Designing a minibinder against a bacterial diacylglyceryl transferase

The target, a diacylglyceryl transferase from a Hyphomicrobiales bacterium, possibly one domain of it: MGSQLQIEPIGENPLDLIEHIAAGRQWTFERGGDEEITLSLPGQWAEYQLTLNWNEDIESLHLACMFDFKAPEARRGETGKLILRLNEQLWLGNFDLWRDEGALLFRYGALLAGGADINVLQCETMLQLALEACERFYPAFQYVIWAGHTAEEAMEIALFETVGSA

The starting binder, a 74-residue minibinder: SEDPEKMSEEELLEYIRKVFEELMKTSRDDEAEQRRLRLEIIRLFRVHFERFGEEINEELAQLVHEVLEYFKNR

Co-folded model of the target and the binder:
Amino acid sequence: MGSQLQIEPIGENPLDLIEHIAAGRQWTFERGGDEEITLSLPGQWAEYQLTLNWNEDIESLHLACMFDFKAPEARRGETGKLILRLNEQLWLGNFDLWRDEGALLFRYGALLAGGADINVLQCETMLQLALEACERFYPAFQYVIWAGHTAEEAMEIALFETVGSA
Amino acid sequence: SEDPEKMSEEELLEYIRKVFEELMKTSRDDEAEQRRLRLEIIRLFRVHFERFGEEINEELAQLVHEVLEYFKNR
């Protein structure tokens, strides 16, 4: 177990760390130069497509996980209500709905400007948090979009998955 | 037909229900088979919605509810 290099940043492009993690985990990935990497992460409900973009000009890493279904126009209002309720439960990142396309995604951004470094554990934690958020709330979106439930009803399902005993 | 993209809406709903019946017969301790059938049902819901879903289909909505309740209970 070689732990001696895990603190050292990998150059100035955090996507190199992300690629290293994906390769070590044997995740499918596709690197798009210095600015983009896309990962396919297996999950309970879907195989999640996670795209990370590195904006060197502002030294910011952006993560987006697109869901494999969209909200049709008739359901976008209720989906928006659900998103507002879900985002209240999140410490980091947020769900978003792109109105014109109905695309549904989880987003998270990290600012590294000002001499901030990022290490392997921070990258792993960021990826895990994104996956956990998507896994936790994917069924709530299914209830609203596919089953026609209200955001309130779908939130009851989401809270069920987070509550231990009571 | 076994191609959900070519089934009629009635055939697709019947097929989803058959897969759900298969899931309910599967031991909950068989985590790999449970996962396989879960992902297949969810994929079939997505196919139905993409092909027929401009309006809520009441039979699909009930089926989604039943399936998700099944997963919530264990």

The site combines a target loop carrying G43, Q44 and W45, a stretch from D68 to P72, and a helix bearing Y138, Q142, Y143, W146 and A147. The binder covers it mainly with helices 2 and 3. All structures and outcomes here are computational predictions, and none comes from an assay. Each mutant is made from, and compared with, the best design so far.

Mutant 1. I42->V, in binder helix 2, is predicted to be beneficial. Valine packs against the target's W45, Y138 and W146, just as isoleucine does, and binder L68 gains a contact with target P139. Removing a methyl group may let the helices settle more comfortably against these rings. V42 is carried forward.

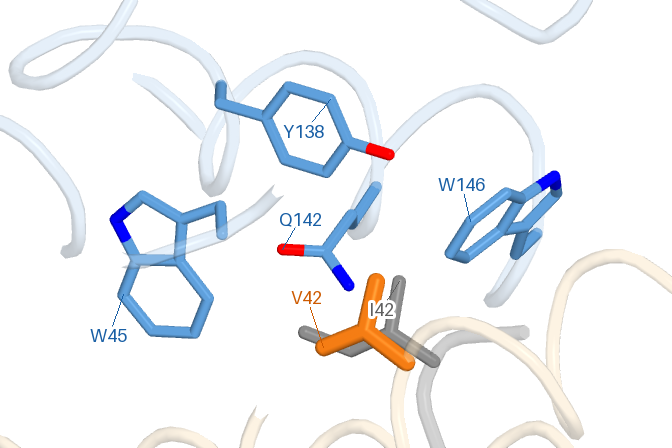
Binder edit I42->V, with the old side chain gray, the new one orange, and target W45, Y138, Q142 and W146 blue. Only one of the repeated predictions is pictured each time, with dashes for its possible hydrogen bonds; a bond that most other predictions lack is treated as absent in the text.

Mutant 2. R46->N, also in helix 2, is predicted to be deleterious. Arginine forms a salt bridge with target D68 and lies against target F69 and W146. The shorter, uncharged asparagine reaches only W146, and binder V42 loses its own contact with that ring. Both length and positive charge probably matter here, and R46 stays.

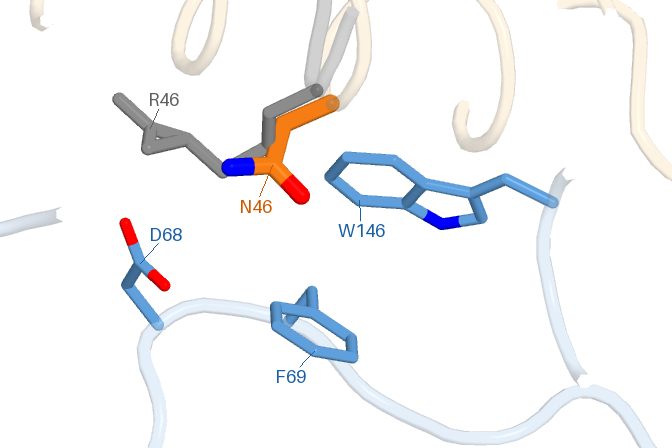
Binder edit R46->N beside target D68, F69 and W146.

Mutant 3. Together, R38->T/E54->W/A61->I/F71->Y are predicted to be strongly deleterious. No reliable binding arrangement emerges, so only the old contacts can guide us. Binder R38 hydrogen-bonds to target Q44 and packs on target W45, a reach threonine is unlikely to match. Binder A61 rests on target A147, F71 meets the target's W45, and loop residue E54 grazes target R75. Blame cannot be assigned to one edit.

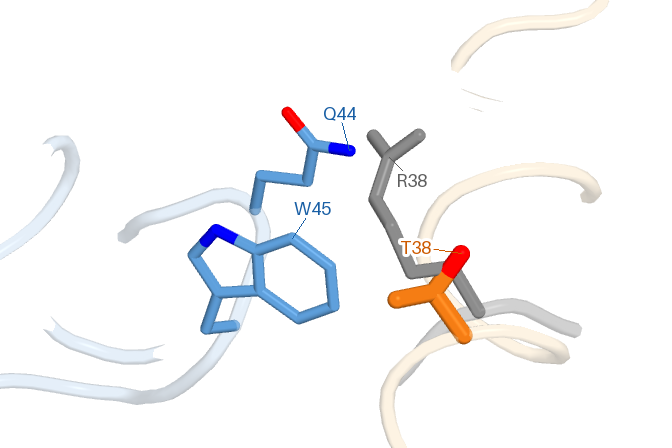
Binder edit R38->T with target Q44 and W45.

Mutant 4. The pair G53->A/L68->S is predicted to be strongly deleterious, and the binder's placement becomes uncertain. In helix 3, binder L68 nestles among target W45, P139, Q142 and Y143, a largely nonpolar patch that a small, polar serine would cover poorly. Binder G53 makes a backbone hydrogen bond to target R75, and alanine could restrict that loop's shape. Either edit may be responsible.

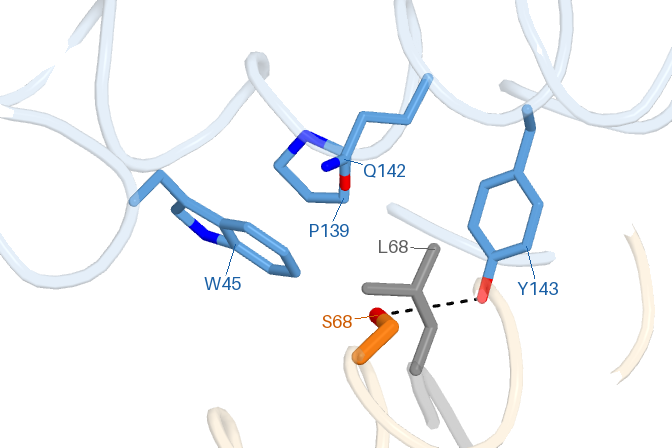
Binder edit L68->S among target W45, P139, Q142 and Y143.

Mutant 5. R35->T/F49->N, both in helix 2, is predicted to be strongly beneficial. Binder position 35 gives up its hydrogen bond to the backbone of target G43. At position 49, phenylalanine packs on target P72, I145 and W146; asparagine lets go of I145 but adds a hydrogen bond to the backbone of target K70. Binder R46 now bonds to target Y138, and binder E54 engages target P72 and the E73 backbone. A small amide plausibly suits this edge, where backbone groups are available, although the edits are not tested separately. Both are carried forward.

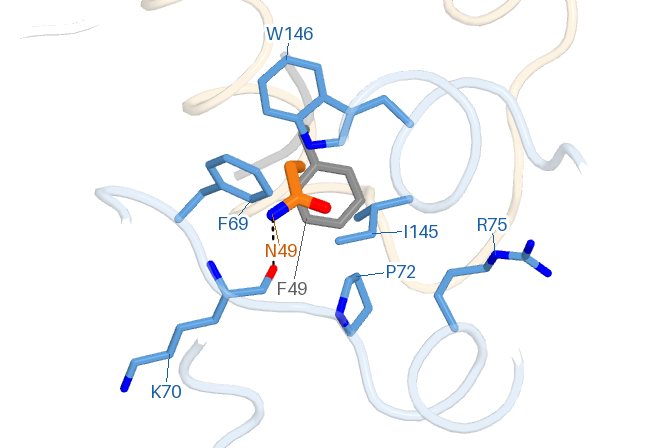
Binder edit F49->N near target F69, K70, P72, R75, I145 and W146.

Mutant 6. F45->W/K72->M is predicted to be deleterious. The binder's new tryptophan in helix 2 adds target Q142 to its contact with W146, while the methionine in helix 3 adds target I157 to E161. Binder N49 also gains a hydrogen bond to target W146. However, binder R46 loses its bond to target Y138, and binder I56 and L60 leave target A147 and W146, respectively. New contacts at the edited positions do not guarantee a better design.

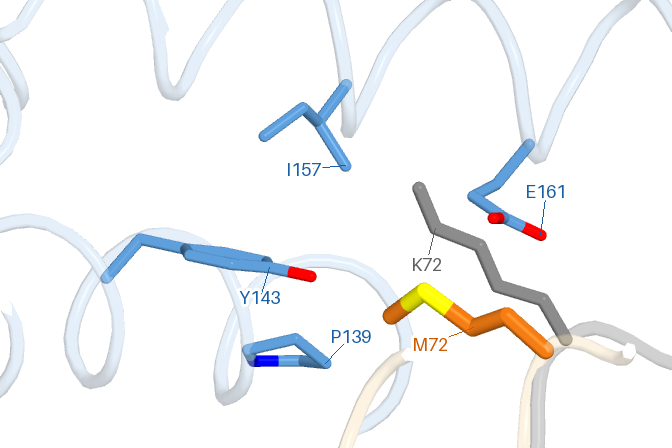
Binder edit K72->M with target P139, Y143, I157 and E161.

Mutant 7. The combination R46->Q/E54->T/L68->W/R74->T is predicted to be strongly deleterious. With no dependable model of the complex, any explanation is tentative. Glutamine cannot reproduce binder R46's salt bridge to target D68, and tryptophan may overfill the space binder L68 occupies. The binder also gives up E54, which bonds to the backbone of target E73 and A74, and R74, which only brushes the target's tail.

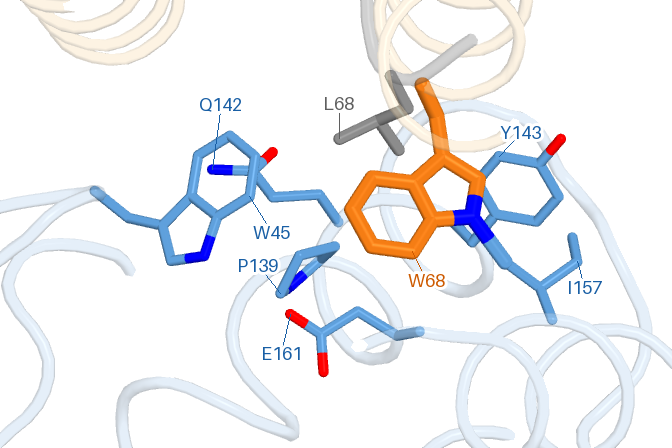
Binder edit L68->W with target W45, P139, Q142, Y143, I157 and E161.

Mutant 8. F45->Y/A61->L is predicted to be strongly deleterious. Both binder positions keep their partners, tyrosine on target W146 and leucine on target A147. Binder R46 loses its bond to target Y138, and binder I56 slips off A147. Extra bulk may push the surfaces apart, but these modest contact changes do not explain so large an effect.

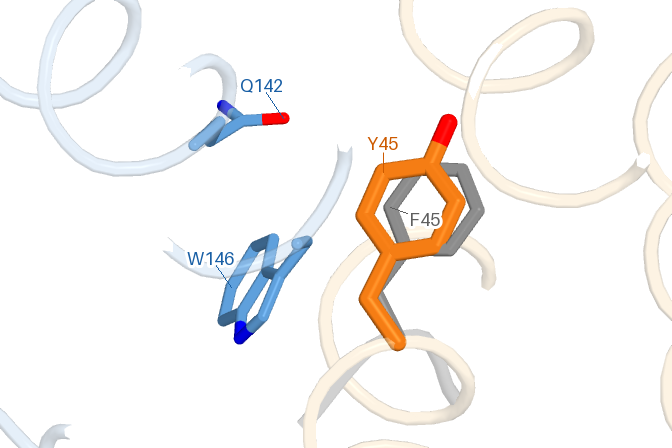
Binder edit F45->Y beside target Q142 and W146.

Mutant 9. For E54->Y/L68->V, the effect is predicted to be deleterious. Tyrosine in the binder's loop merely skims target A74, giving up glutamate's packing and backbone hydrogen bonds. Valine still meets target W45 and Y143 but falls short of P139 and Q142, suggesting that leucine's length is useful. Binder R46 again loses its bond to target Y138. Both edits shed contacts, so both are suspects.

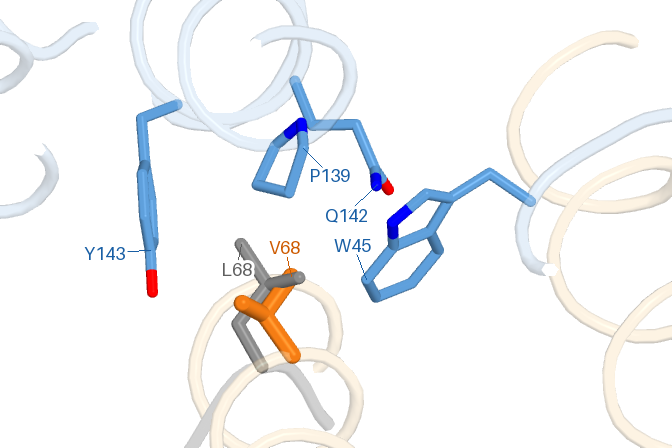
Binder edit L68->V among target W45, P139, Q142 and Y143.

Mutant 10. N49->F/R74->N is predicted to be strongly deleterious. The restored phenylalanine regains target I145 but has no side-chain group to bond to the backbone of target K70. Further along helix 2, binder R38 loses its hold on target Q44 and W45. Binder position 74 goes from a marginal contact to no steady one, which makes position 49 the likelier cause.

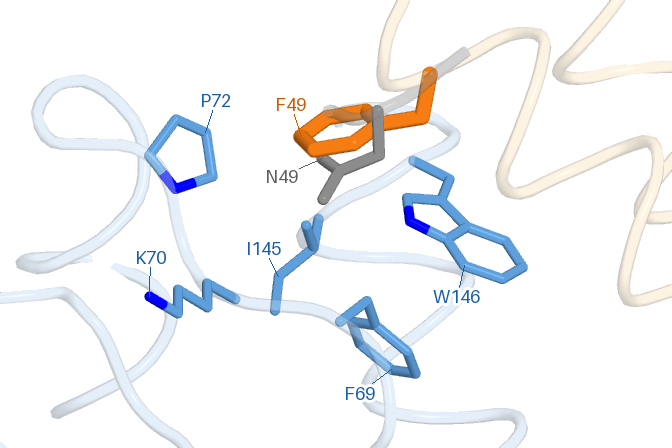
Binder edit N49->F near target F69, K70, P72, I145 and W146.

Mutant 11. On its own, H65->F in helix 3 is predicted to be neutral. Histidine only grazes target Y143 and H149, and phenylalanine is just as loosely associated with target Y143 and I157. A more hydrophobic ring seems to offer little when it stays at the margin. The best design so far keeps H65.

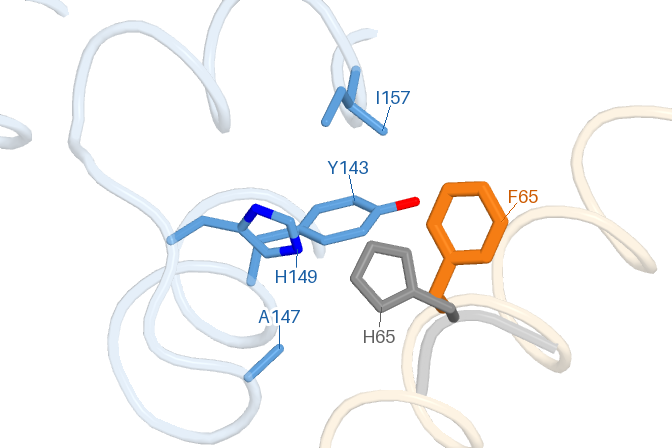
Binder edit H65->F with target Y143, A147, H149 and I157.

Mutant 12. F45->L/R46->I/I56->N/A61->T is predicted to be strongly deleterious, leaving no trustworthy placement of the binder. The set removes an aromatic partner for target W146 and the salt bridge to target D68. It also puts polar side chains where binder I56 and A61 pack against target A147. Losing R46 fits the lesson of mutant 2, but the other edits may contribute.

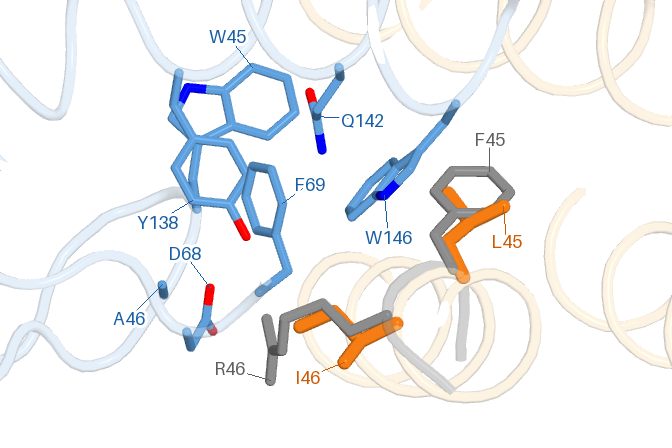
Binder edits R46->I and F45->L with target W45, A46, D68, F69, Y138, Q142 and W146.

Mutant 13. Taken together, R38->K/L39->W/N49->K/K72->I are predicted to be strongly deleterious. The complex cannot be modelled with confidence. Lysine keeps binder R38's charge but lacks its flat, hydrogen-bonding guanidinium group. Tryptophan may crowd target W45 and A46, where binder L39 sits. Binder N49's bond to the target K70 backbone and binder K72's contact with target E161 are also at risk, and these effects cannot be separated.

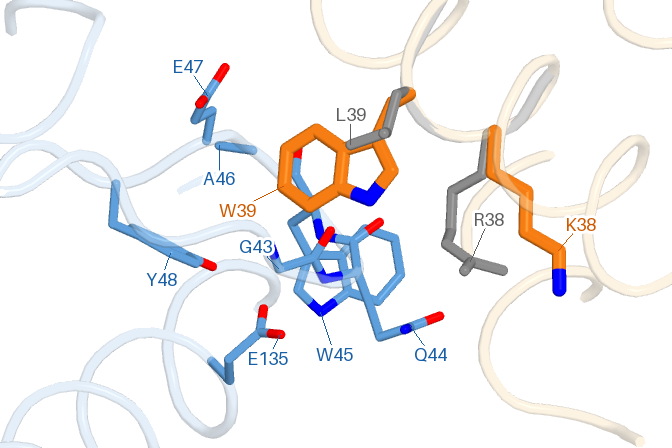
Binder edits L39->W and R38->K, laid onto the earlier design's pose, with target G43, Q44, W45, A46, E47, Y48 and E135.

Mutant 14. T35->R/V42->N/L60->F/K72->R is predicted to be beneficial. Binder N42 keeps valine's packing on target W45, Y138 and W146 while adding hydrogen bonds to the target's W45 backbone, Y138 and Q142. A polar group can apparently sit among these rings when it finds partners. Binder R35 recovers its bond to target G43, F60 replaces leucine against target W146, and R72 trades target E161 for I157. Elsewhere, binder N49 bonds to target W146 and binder E69 to target Y143, while binder R46 loses target Y138 and binder I56 leaves target A147 and G148. The credit belongs to the set, and all four edits are carried forward.

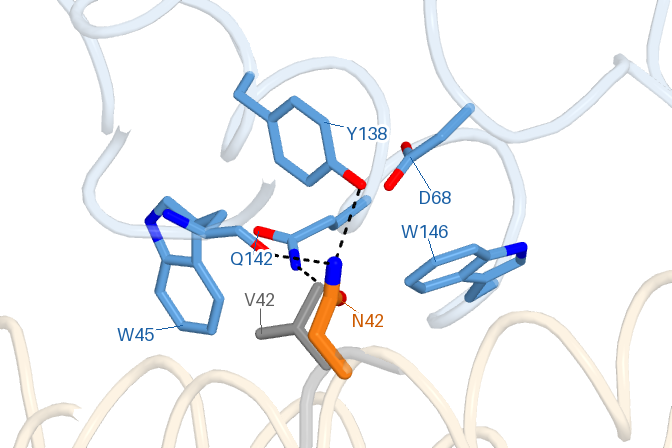
Binder edit V42->N among target W45, D68, Y138, Q142 and W146.

Mutant 15. The pair N49->F/H65->Y is predicted to be strongly deleterious. Tyrosine packs on target Y143 and H149, which histidine only skims, and binder R35 picks up target Q44. Phenylalanine regains target I145 but forfeits the hydrogen bonds to target K70 and W146. Binder N42 also loses target Y138 and its packing on target W45. As in mutant 10, a ring at position 49 accompanies losses further along helix 2, suggesting that it shifts the helix.

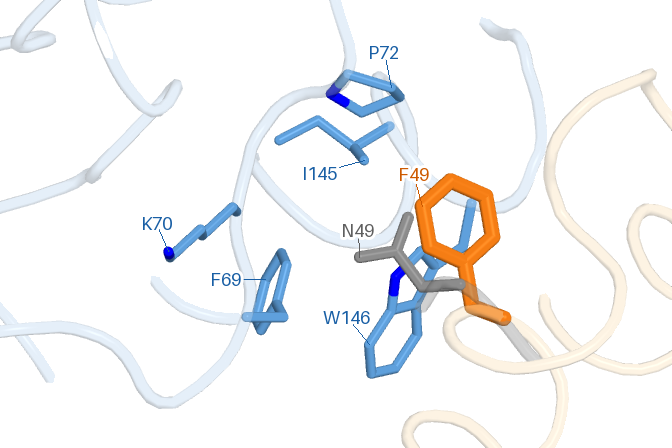
Binder edit N49->F beside target F69, K70, P72, I145 and W146.

Mutant 16. R35->S/R74->M is predicted to be neutral. Serine drops the bond to the backbone of target G43, and binder R38 loses a hydrogen bond to target Q44. Neither residue at binder position 74 touches the target steadily. The bond to G43 therefore looks dispensable, in keeping with mutant 5. Neither edit is kept.

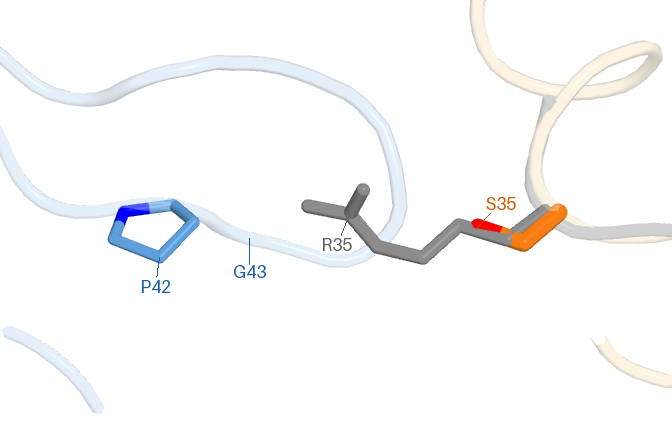
Binder edit R35->S near target P42 and G43.

The best design overall is mutant 14, which differs from the start by I42->N/F49->N/L60->F/K72->R. It is predicted to be a large improvement, and its interface is modelled with confidence.

Its sequence: SEDPEKMSEEELLEYIRKVFEELMKTSRDDEAEQRRLRLEINRLFRVHNERFGEEINEEFAQLVHEVLEYFRNR

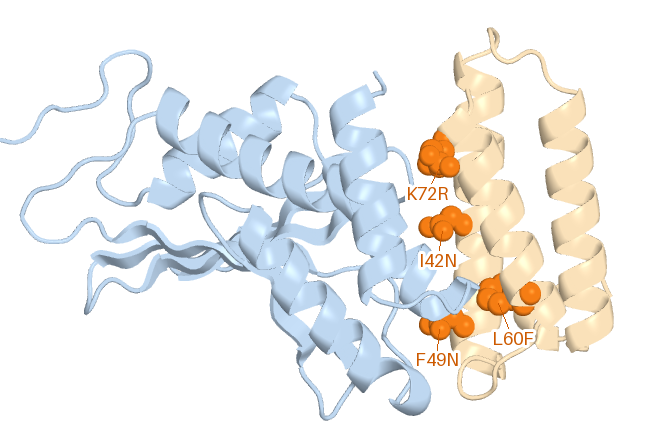
The final complex, with the target pale blue, the binder pale orange, and side chains that differ from the start shown as orange spheres.

The predictions favor a binder that covers the target's W45 and W146 with well-fitted nonpolar side chains. In the binder, L39, L68 and F71 serve the first ring, while F45, F60 and V64 serve the second. Leucine appears to be the preferred size at binder position 68, and alanine at 61, although both were only changed alongside other edits.

They also favor precisely placed polar groups. The clearest case is binder R46, whose long, positive side chain reaches target D68. Binder position 49 appears to want a small amide for the target K70 backbone and W146. Position 42 prefers valine to isoleucine and accommodates an asparagine bonded to target W45, Y138 and Q142. Binder R38 and E54 add hydrogen bonds at opposite ends of the site, whereas positions 35, 65 and 74 seem less important.

The predictions argue against shortening or neutralizing binder R46. With less certainty, because the edits came in groups, they also argue against phenylalanine at binder position 49, extra bulk at 45 or 61, and a smaller or much larger side chain at 68.